# Varying a minibinder against a bacterial SCP orthologue domain

The target was a bacterial SCP orthologue domain-containing protein from Actinomycetes.

Target sequence: MARRRIDPADGTLALAAWRRDPTGVGRKTLATAVRFTLEELGERAPGNSVEVRVPPFGVTQCIPGPRHTRGTPPNVVETDPATWLALATAGTTWERAMADGAIDASGTRADLGAVLPLFSGA

Starting binder sequence: GDPDDENLAEDHLEWLEDDGAEEFFRGFTPREQRRWARALLDFLEWIVEETGDPDLERRYRAARRRWRRR

The two are predicted to dock like this:
């Protein structure tokens, strides 16, 4: 679902705060940044072929393609918040994060490399 | 309270309540559900208090009670 719930101004500020101090921001700022960037992913790559999970703050679906039914497992990507935000802001690449074991990807199409990063600079 | 705090609290609470949880946890193993529920409750304890909304507090306590027995 690509519906926005985070005010883009608030999301942008939370993301900027995270980029300045990735280990020192509070939980509200972290949650806001994660949800904002997941909403951006769903808007830029709308679809239901891949589910992206960033515990505990957010889950979204994205990427055009064949819709999975109840009897077919979805393609699932799970990361922690810091890894997700680094992917979203070009702090790491999909390939680097996969090689580091920072992404738990399940399913043959669980690959976000073509749609990341969402924000490429300061 | 702050509308952003209320939105965050409400969205995360819905994932722990009957209909929302069934949809949210589709495809999760029972171990994954418990892990996520514990992390969600920990976050909710904090953000619901920030709202000061007694209805959200009641919903949080009900969700906590339900999931602590799992």
């Amino acid at each position: 679902m690509a519906r926005r719930r985070i005010d883009p101004a608030d999301g942008t500020l939370a993301l900027a705060a995270w980029r300045r101090d990735p280990t020192g921001v509070g939980r509200k700022t972290l949650a806001t940044a994660v949800r904002f960037t997941l909403e951006e992913l769903g808007e830029r790559a709308p679809g239901n072929s891949v589910e992206v999970r960033v515990p505990p703050f957010g889950v979204t679906q994205c990427i055009p393609g064949p819709r999975h039914t109840r009897g077919t497992p979805p393609n699932v990507v799970e990361t922690d918040p810091a890894t997700w935000l680094a992917l979203a802001t070009a702090g790491t690449t999909w390939e680097r994060a996969m090689a580091d074991g920072a992404i738990d990807a399940s399913g043959t199409r669980a690959d976000l490399g073509a749609v990341l990063p969402l924000f490429s600079g300061a | 309270g702050d509308p952003d705090d209320e939105n965050l609290a409400e969205d995360h609470l819905e994932w722990l309540e009957d209909d929302g949880a069934e949809e949210f946890f589709r495809g999760f193993t029972p171990r994954e559900q418990r892990r996520w529920a514990r992390a969600l409750l920990d976050f909710l304890e904090w953000i619901v208090e920030e709202t000061g909304d007694p209805d959200l507090e009641r919903r949080y306590r009900a969700a906590r009670r339900r999931w602590r027995r799992r």

Every structure and every change in binding described here was predicted by computation, not measured.

## 1. F43D

F43D lowered predicted affinity relative to the starting binder, which served as the first template, meaning the best design so far. Binder Phe43, on helix 3, had rested against target Arg27, Ala31 and Phe57. With aspartate there, the complex could not be modelled reliably. A short, charged side chain was probably a poor replacement for a ring covering nonpolar surface, even with an arginine nearby.

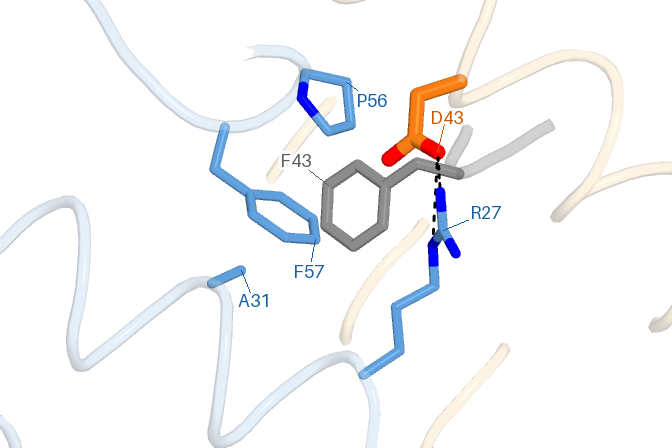
F43D is shown with the old side chain in gray, the new one in orange, and target Arg27, Ala31, Pro56 and Phe57 in blue. The close-ups each come from a single predicted structure, whose polar contacts are dashed; the description keeps to bonds found in a majority of the models.

## 2. D5N

The D5N mutant was less likely to bind, by the model, and was set aside. Binder Asp5, on helix 1, had lain against target Lys28 and formed a salt bridge with it. Asparagine has nearly the same shape but no charge, so losing that attraction was a plausible cause, although the mutant's placement was too uncertain to confirm it.

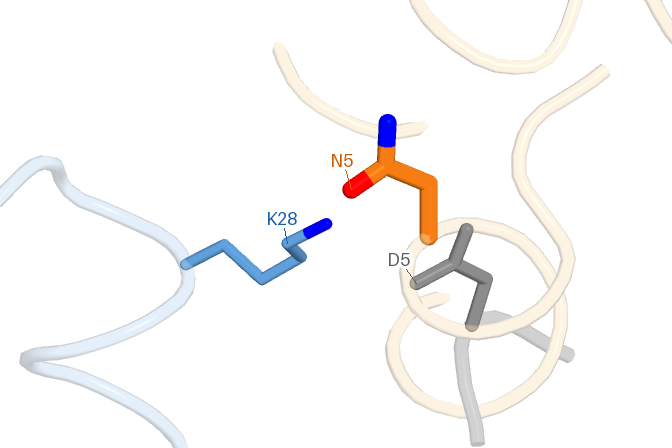
D5N is shown beside target Lys28.

## 3. D5Q

D5Q was also expected to hurt, and the template kept Asp5. Glutamine reaches one carbon farther than asparagine, but it is equally unable to form a salt bridge with target Lys28. Again no dependable binding arrangement emerged. In this template, a neutral amide seemed to offer too little in exchange for the charge.

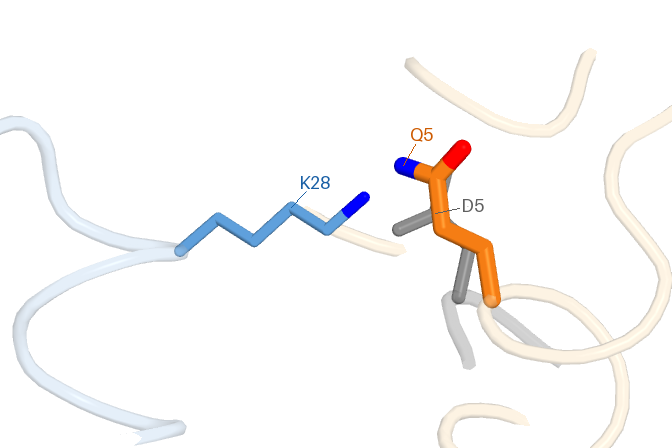
D5Q, overlaid on the template's pose, is shown with target Lys28.

## 4. A39W

With A39W, the design was expected to be a weaker binder, so alanine stayed. Binder Ala39, on helix 3, had only grazed target Arg27 and Pro56. A light contact need not mean there is room to spare, and the bulky indole may have crowded the interface. The model could not settle on where this mutant sat.

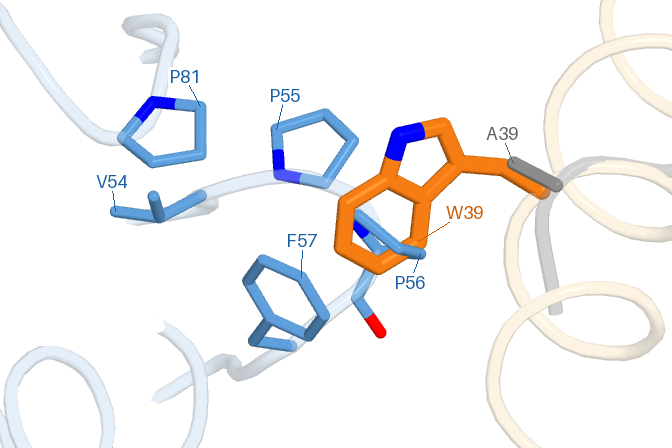
A39W, overlaid on the template's pose, is shown with target Val54, Pro55, Pro56, Phe57 and Pro81.

## 5. R35K

Predicted affinity was lower for R35K, which was not kept. Binder Arg35, on helix 3, had formed a salt bridge with Glu78 on a target strand, whereas the lysine mutant gave no trustworthy complex. Since the positive charge was preserved, the longer reach of arginine or the hydrogen-bonding geometry of its flat guanidinium group probably mattered.

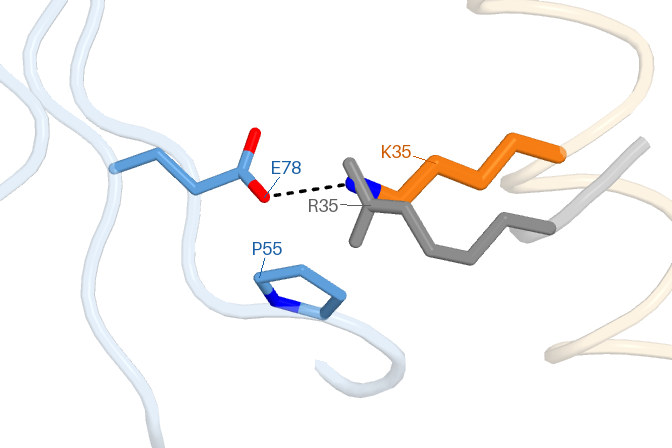
R35K is shown with target Pro55 and Glu78.

## 6. A39V

A39V left predicted affinity about the same, and the template was unchanged. Where binder Ala39 had brushed target Arg27 and Pro56, valine made no consistent contact, and the binder sat differently on the target. The similar outcome therefore did not show that a branched side chain would fit the original arrangement.

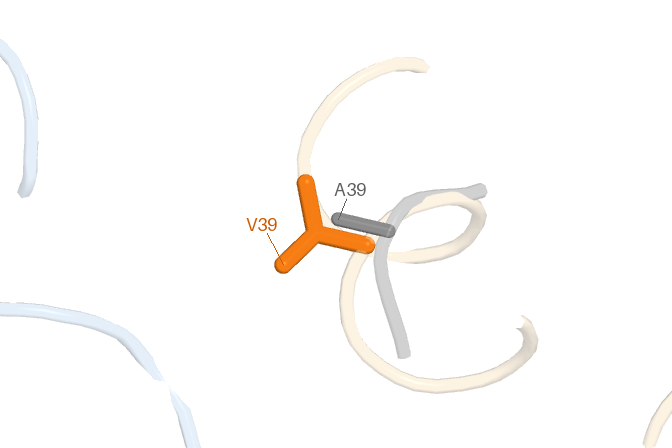
A39V is shown with the old binder overlaid on the new pose and no target residue close enough to draw.

## 7. D4L

The D4L mutant was expected to be a far stronger binder and became the template. Binder Asp4, on helix 1, had placed its negative charge close to that of target Asp10. Leucine instead nestled against target Lys28 and Thr32. Elsewhere, binder Trp15 gained contact with target Arg35, while binder His12 lost its hydrogen bond to the backbone of target Phe57.

The mutation probably did two useful things: it removed a repulsion, and it offered nonpolar surface to the lysine's hydrocarbon stem and the threonine's methyl group. This comparison could not separate the two effects.

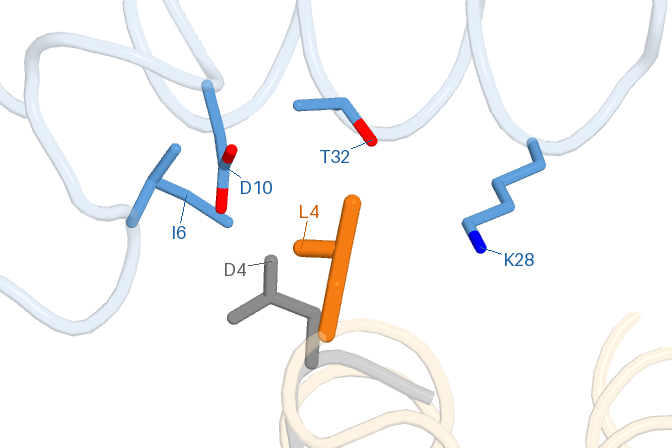
D4L is shown among target Ile6, Asp10, Lys28 and Thr32.

## 8. R35K

Repeated on the template carrying Leu4, R35K made the design far less likely to bind, by the model. Binder Arg35 had still been paired with target Glu78, and lysine once more left the binder without a reliable placement. The improvement on helix 1 had apparently not relaxed the need for arginine on helix 3, so arginine was retained.

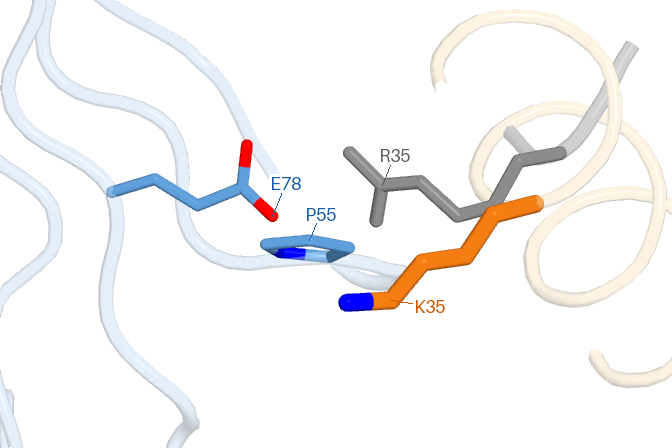
R35K is shown beside target Pro55 and Glu78.

## 9. D11I

D11I was expected neither to help nor to hurt, and was not carried forward. Binder Asp11, on helix 1, had formed salt bridges with target Arg5 and Arg35, and isoleucine leaned against the same arginines. Meanwhile, binder Glu14 picked up a salt bridge to target Arg5, binder Trp36 gained contact with target Pro56, and binder His12 moved its hydrogen bond from the backbone of target Pro56 to that of Phe57. The new contacts may have offset the lost charge pairs.

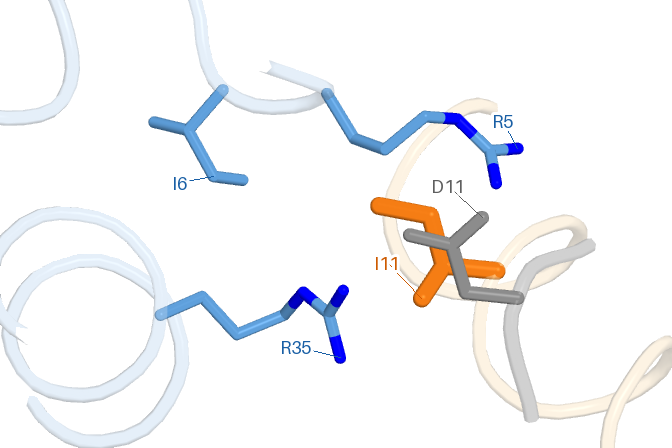
D11I is shown with target Arg5, Ile6 and Arg35.

## 10. D18P

Predicted affinity was higher with D18P, which joined D4L in the template. Neither aspartate nor proline at this position in binder helix 2 kept up any contact with the target, so the contacts did not explain the gain. Proline restricts the backbone and is often accommodated at the start of a helix. It may have steadied the binder's own shape, though that remained conjecture.

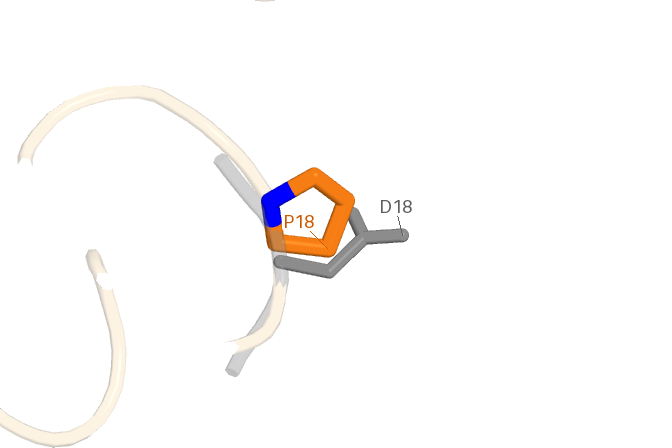
D18P is shown with no target residue near enough to draw.

## 11. H12M

By the model, the H12M mutant was about as likely to bind as the template, which kept histidine. Binder His12, on helix 1, had hydrogen-bonded to the backbone of target Pro56, while methionine lay against target Pro56 and Phe57. Binder Leu8 gained contact with target Arg35, and binder Trp36 with target Pro56. In return, binder Asp11 and Trp15 stopped packing against target Arg35, and binder Leu4 lost a contact with target Asp10. The exchange appeared roughly even.

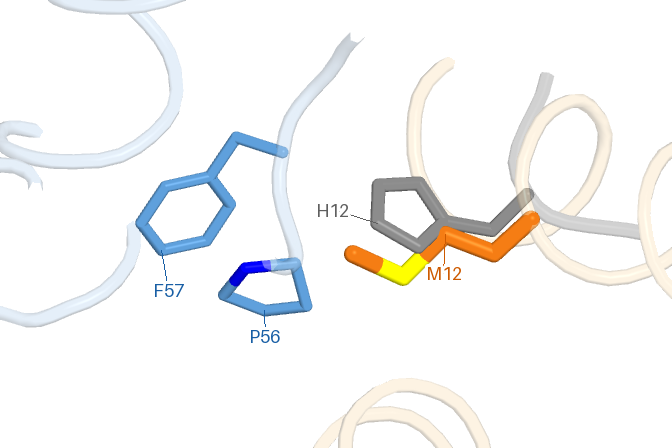
H12M is shown next to target Pro56 and Phe57.

## 12. W15H

W15H was expected to hurt greatly and was rejected. Binder Trp15, on helix 1, had spread across target Arg35, Phe57 and Gly58, but histidine only just reached that arginine. Binder Trp36 gained contact with target Pro56 yet lost its hydrogen bond to target Glu78, and binder Leu4 parted from target Asp10. Although aromatic, histidine was probably too small and polar to cover the patch that the indole had spanned.

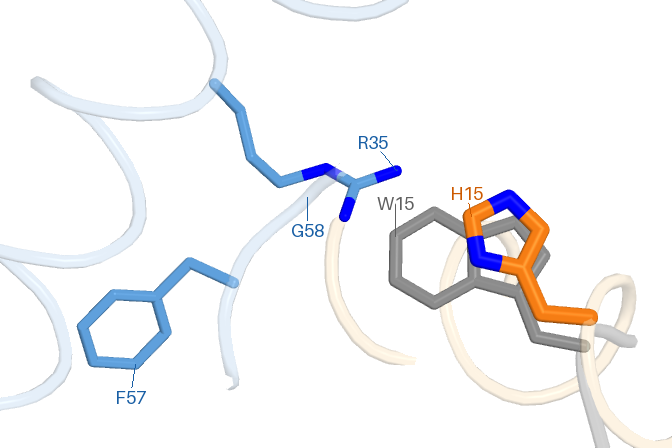
W15H is shown with target Arg35, Phe57 and Gly58.

## 13. F28D

The F28D mutant had far lower predicted affinity, so phenylalanine stayed. Binder Phe28, in the loop between helices 2 and 3, had rested against Arg53 on a target strand. Aspartate might seem a natural partner for arginine, but the model found no convincing way to seat this mutant. Arginine also offers a flat face and a hydrocarbon stem, which likely suited the ring. The ring may have supported the binder's fold as well.

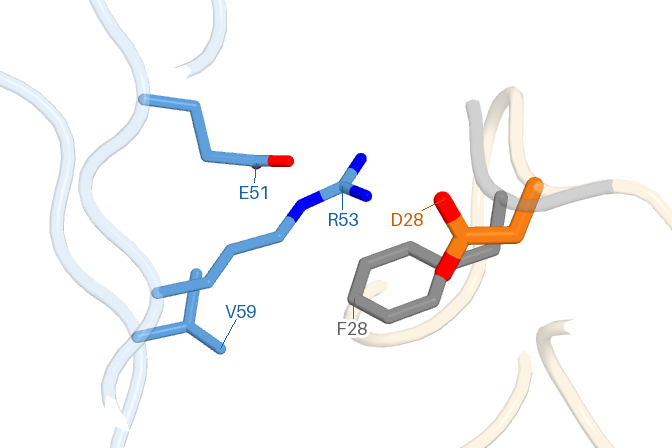
F28D, overlaid on the template's pose, is shown with target Glu51, Arg53 and Val59.

## 14. L4W

L4W made little difference to predicted affinity, and leucine remained. In the template, binder Leu4 touched target Asp10, Lys28 and Thr32. Tryptophan kept only the contact with Lys28, while binder Leu8 gained one with target Arg35. That two such different nonpolar residues fared alike suggested that exact shape mattered less here than being uncharged and able to lie against the lysine.

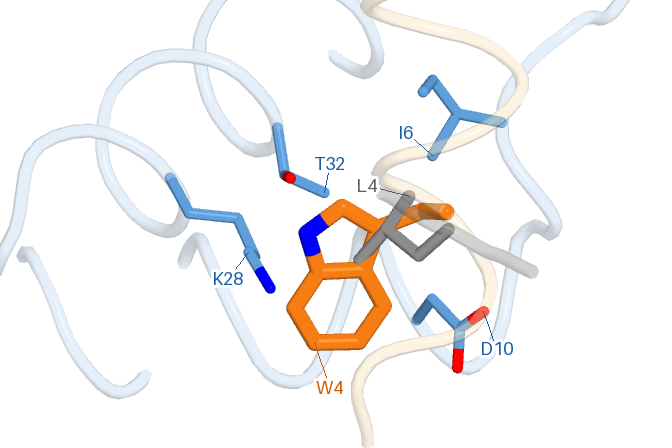
L4W is shown among target Ile6, Asp10, Lys28 and Thr32.

## 15. D5L

D5L was expected to help and was added to the template. Binder Asp5 had both touched target Lys28 and formed a salt bridge with it. Leucine gave up the salt bridge but stayed against the lysine, and binder Leu40 lost its contact with target Pro56.

Asparagine and glutamine had also removed this charge, with the opposite outcome. Leucine may have repaid the loss by covering the lysine's stem better than a polar amide could. However, the amides were tried before D4L/D18P was present, so the different template may also have contributed.

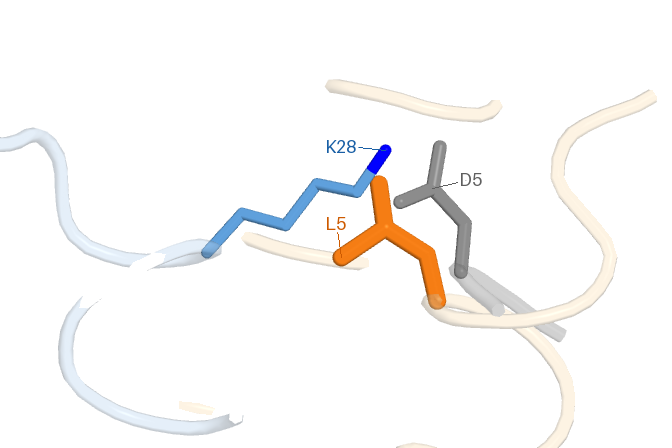
D5L is shown beside target Lys28.

## 16. L8Q

The L8Q mutant was expected to be a weaker binder and was dropped. Binder Leu8, on helix 1, had made only glancing contact with target Ile6, Ala31, Thr32 and Arg35. Glutamine hydrogen-bonded to target Thr32 and pressed against target Arg35, but those residues lost their contacts with binder Leu4 and Trp15, respectively. The new hydrogen bond probably did not pay for disturbing these neighbours and drawing an amide out of water.

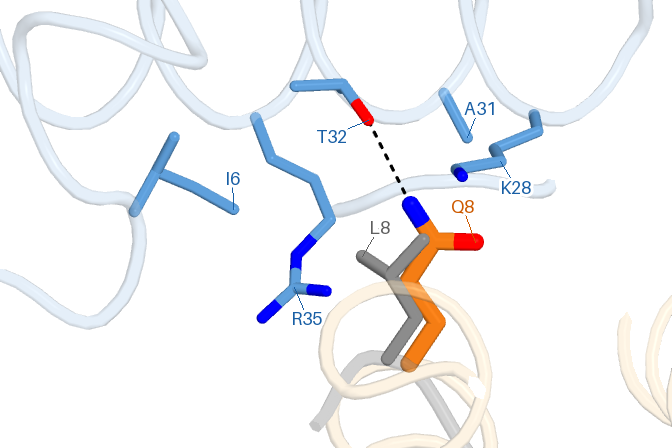
L8Q is shown with target Ile6, Lys28, Ala31, Thr32 and Arg35.

## 17. W15E

With W15E, binding was less likely, by the model, and tryptophan was kept. Glutamate formed a salt bridge with target Arg3 in place of the contacts that binder Trp15 had made with target Arg35, Phe57 and Gly58. Binder Leu40 regained contact with target Pro56 as binder Ala39 lost it. Hydrogen bonds also disappeared between binder His12 and the target Pro56 backbone, and between binder Trp36 and target Glu78. Like histidine, glutamate seemed unable to replace the indole's broad coverage.

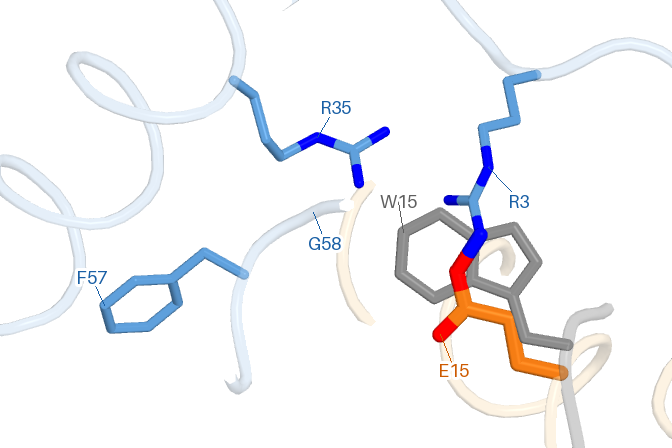
W15E is shown with target Arg3, Arg35, Phe57 and Gly58.

## 18. N7D

Predicted affinity was essentially unchanged by N7D, and the template stood. Binder Asn7, on helix 1, had only skimmed target Arg5, and aspartate did the same without forming a salt bridge. The opposite charges were presumably too loosely associated, or too exposed to water, to add much.

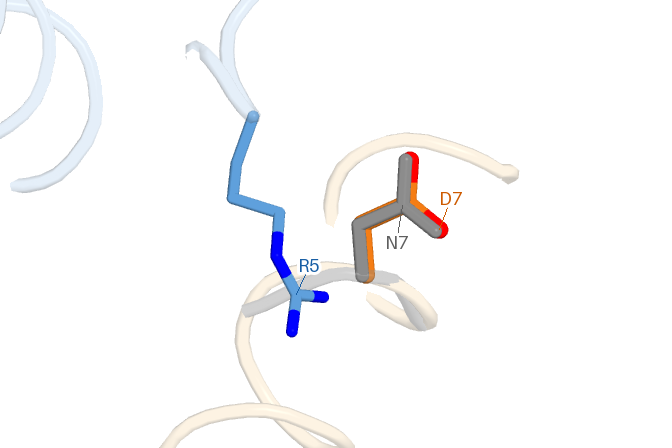
N7D is shown near target Arg5.

## The resulting design

The best design of the series was D4L/D5L/D18P. Its predicted affinity was far higher than that of the starting binder, and its interface was modelled with confidence.

Final binder sequence: GDPLLENLAEDHLEWLEPDGAEEFFRGFTPREQRRWARALLDFLEWIVEETGDPDLERRYRAARRRWRRR

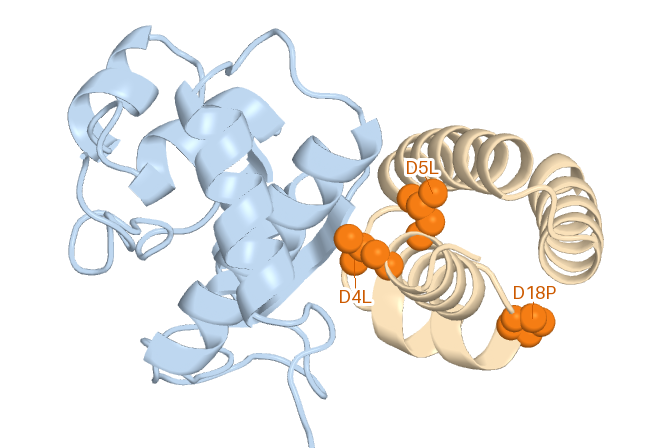
The whole final complex is shown with the target in pale blue, the binder in pale orange, and the side chains of D4L/D5L/D18P as orange spheres.

## What this target wants from a binder

At the start of binder helix 1, the predictions favored nonpolar side chains against target Lys28: leucine or tryptophan at position 4 and leucine at position 5, with binder Asp2 still supplying a salt bridge to that lysine. Farther along, they favored leucine over glutamine at position 8, and tryptophan at position 15 to span target Arg35, Phe57 and Gly58. Binder positions 7, 11 and 12 tolerated the alternatives tried, and proline was preferred at position 18 despite having no steady target contact.

Beyond helix 2, the predictions favored binder Phe28 against target Arg53, binder Arg35 paired with target Glu78, and binder Phe43 over target Arg27, Ala31, Pro56 and Phe57. A small residue suited binder position 39, next to target Pro56. Several other residues contributed to the modelled interface but were never mutated, so their importance was untested. Binder Trp36 lay across target Arg53, Val54, Pro55 and Val59 and hydrogen-bonded to Glu78. Binder Phe24 met target Val59, binder Glu32 paired with target Arg53, and binder Trp46 covered target Arg27 and Lys28.

The predictions disfavored an acid beside target Asp10, lysine at binder position 35, tryptophan at position 39 and, at least in the starting binder, neutral amides at position 5. They also disfavored trading binder Trp15, Phe28 or Phe43 for an acid. Although this site was rich in positive charge, the predictions favored covering it with aromatic and aliphatic side chains, supported by well-placed salt bridges.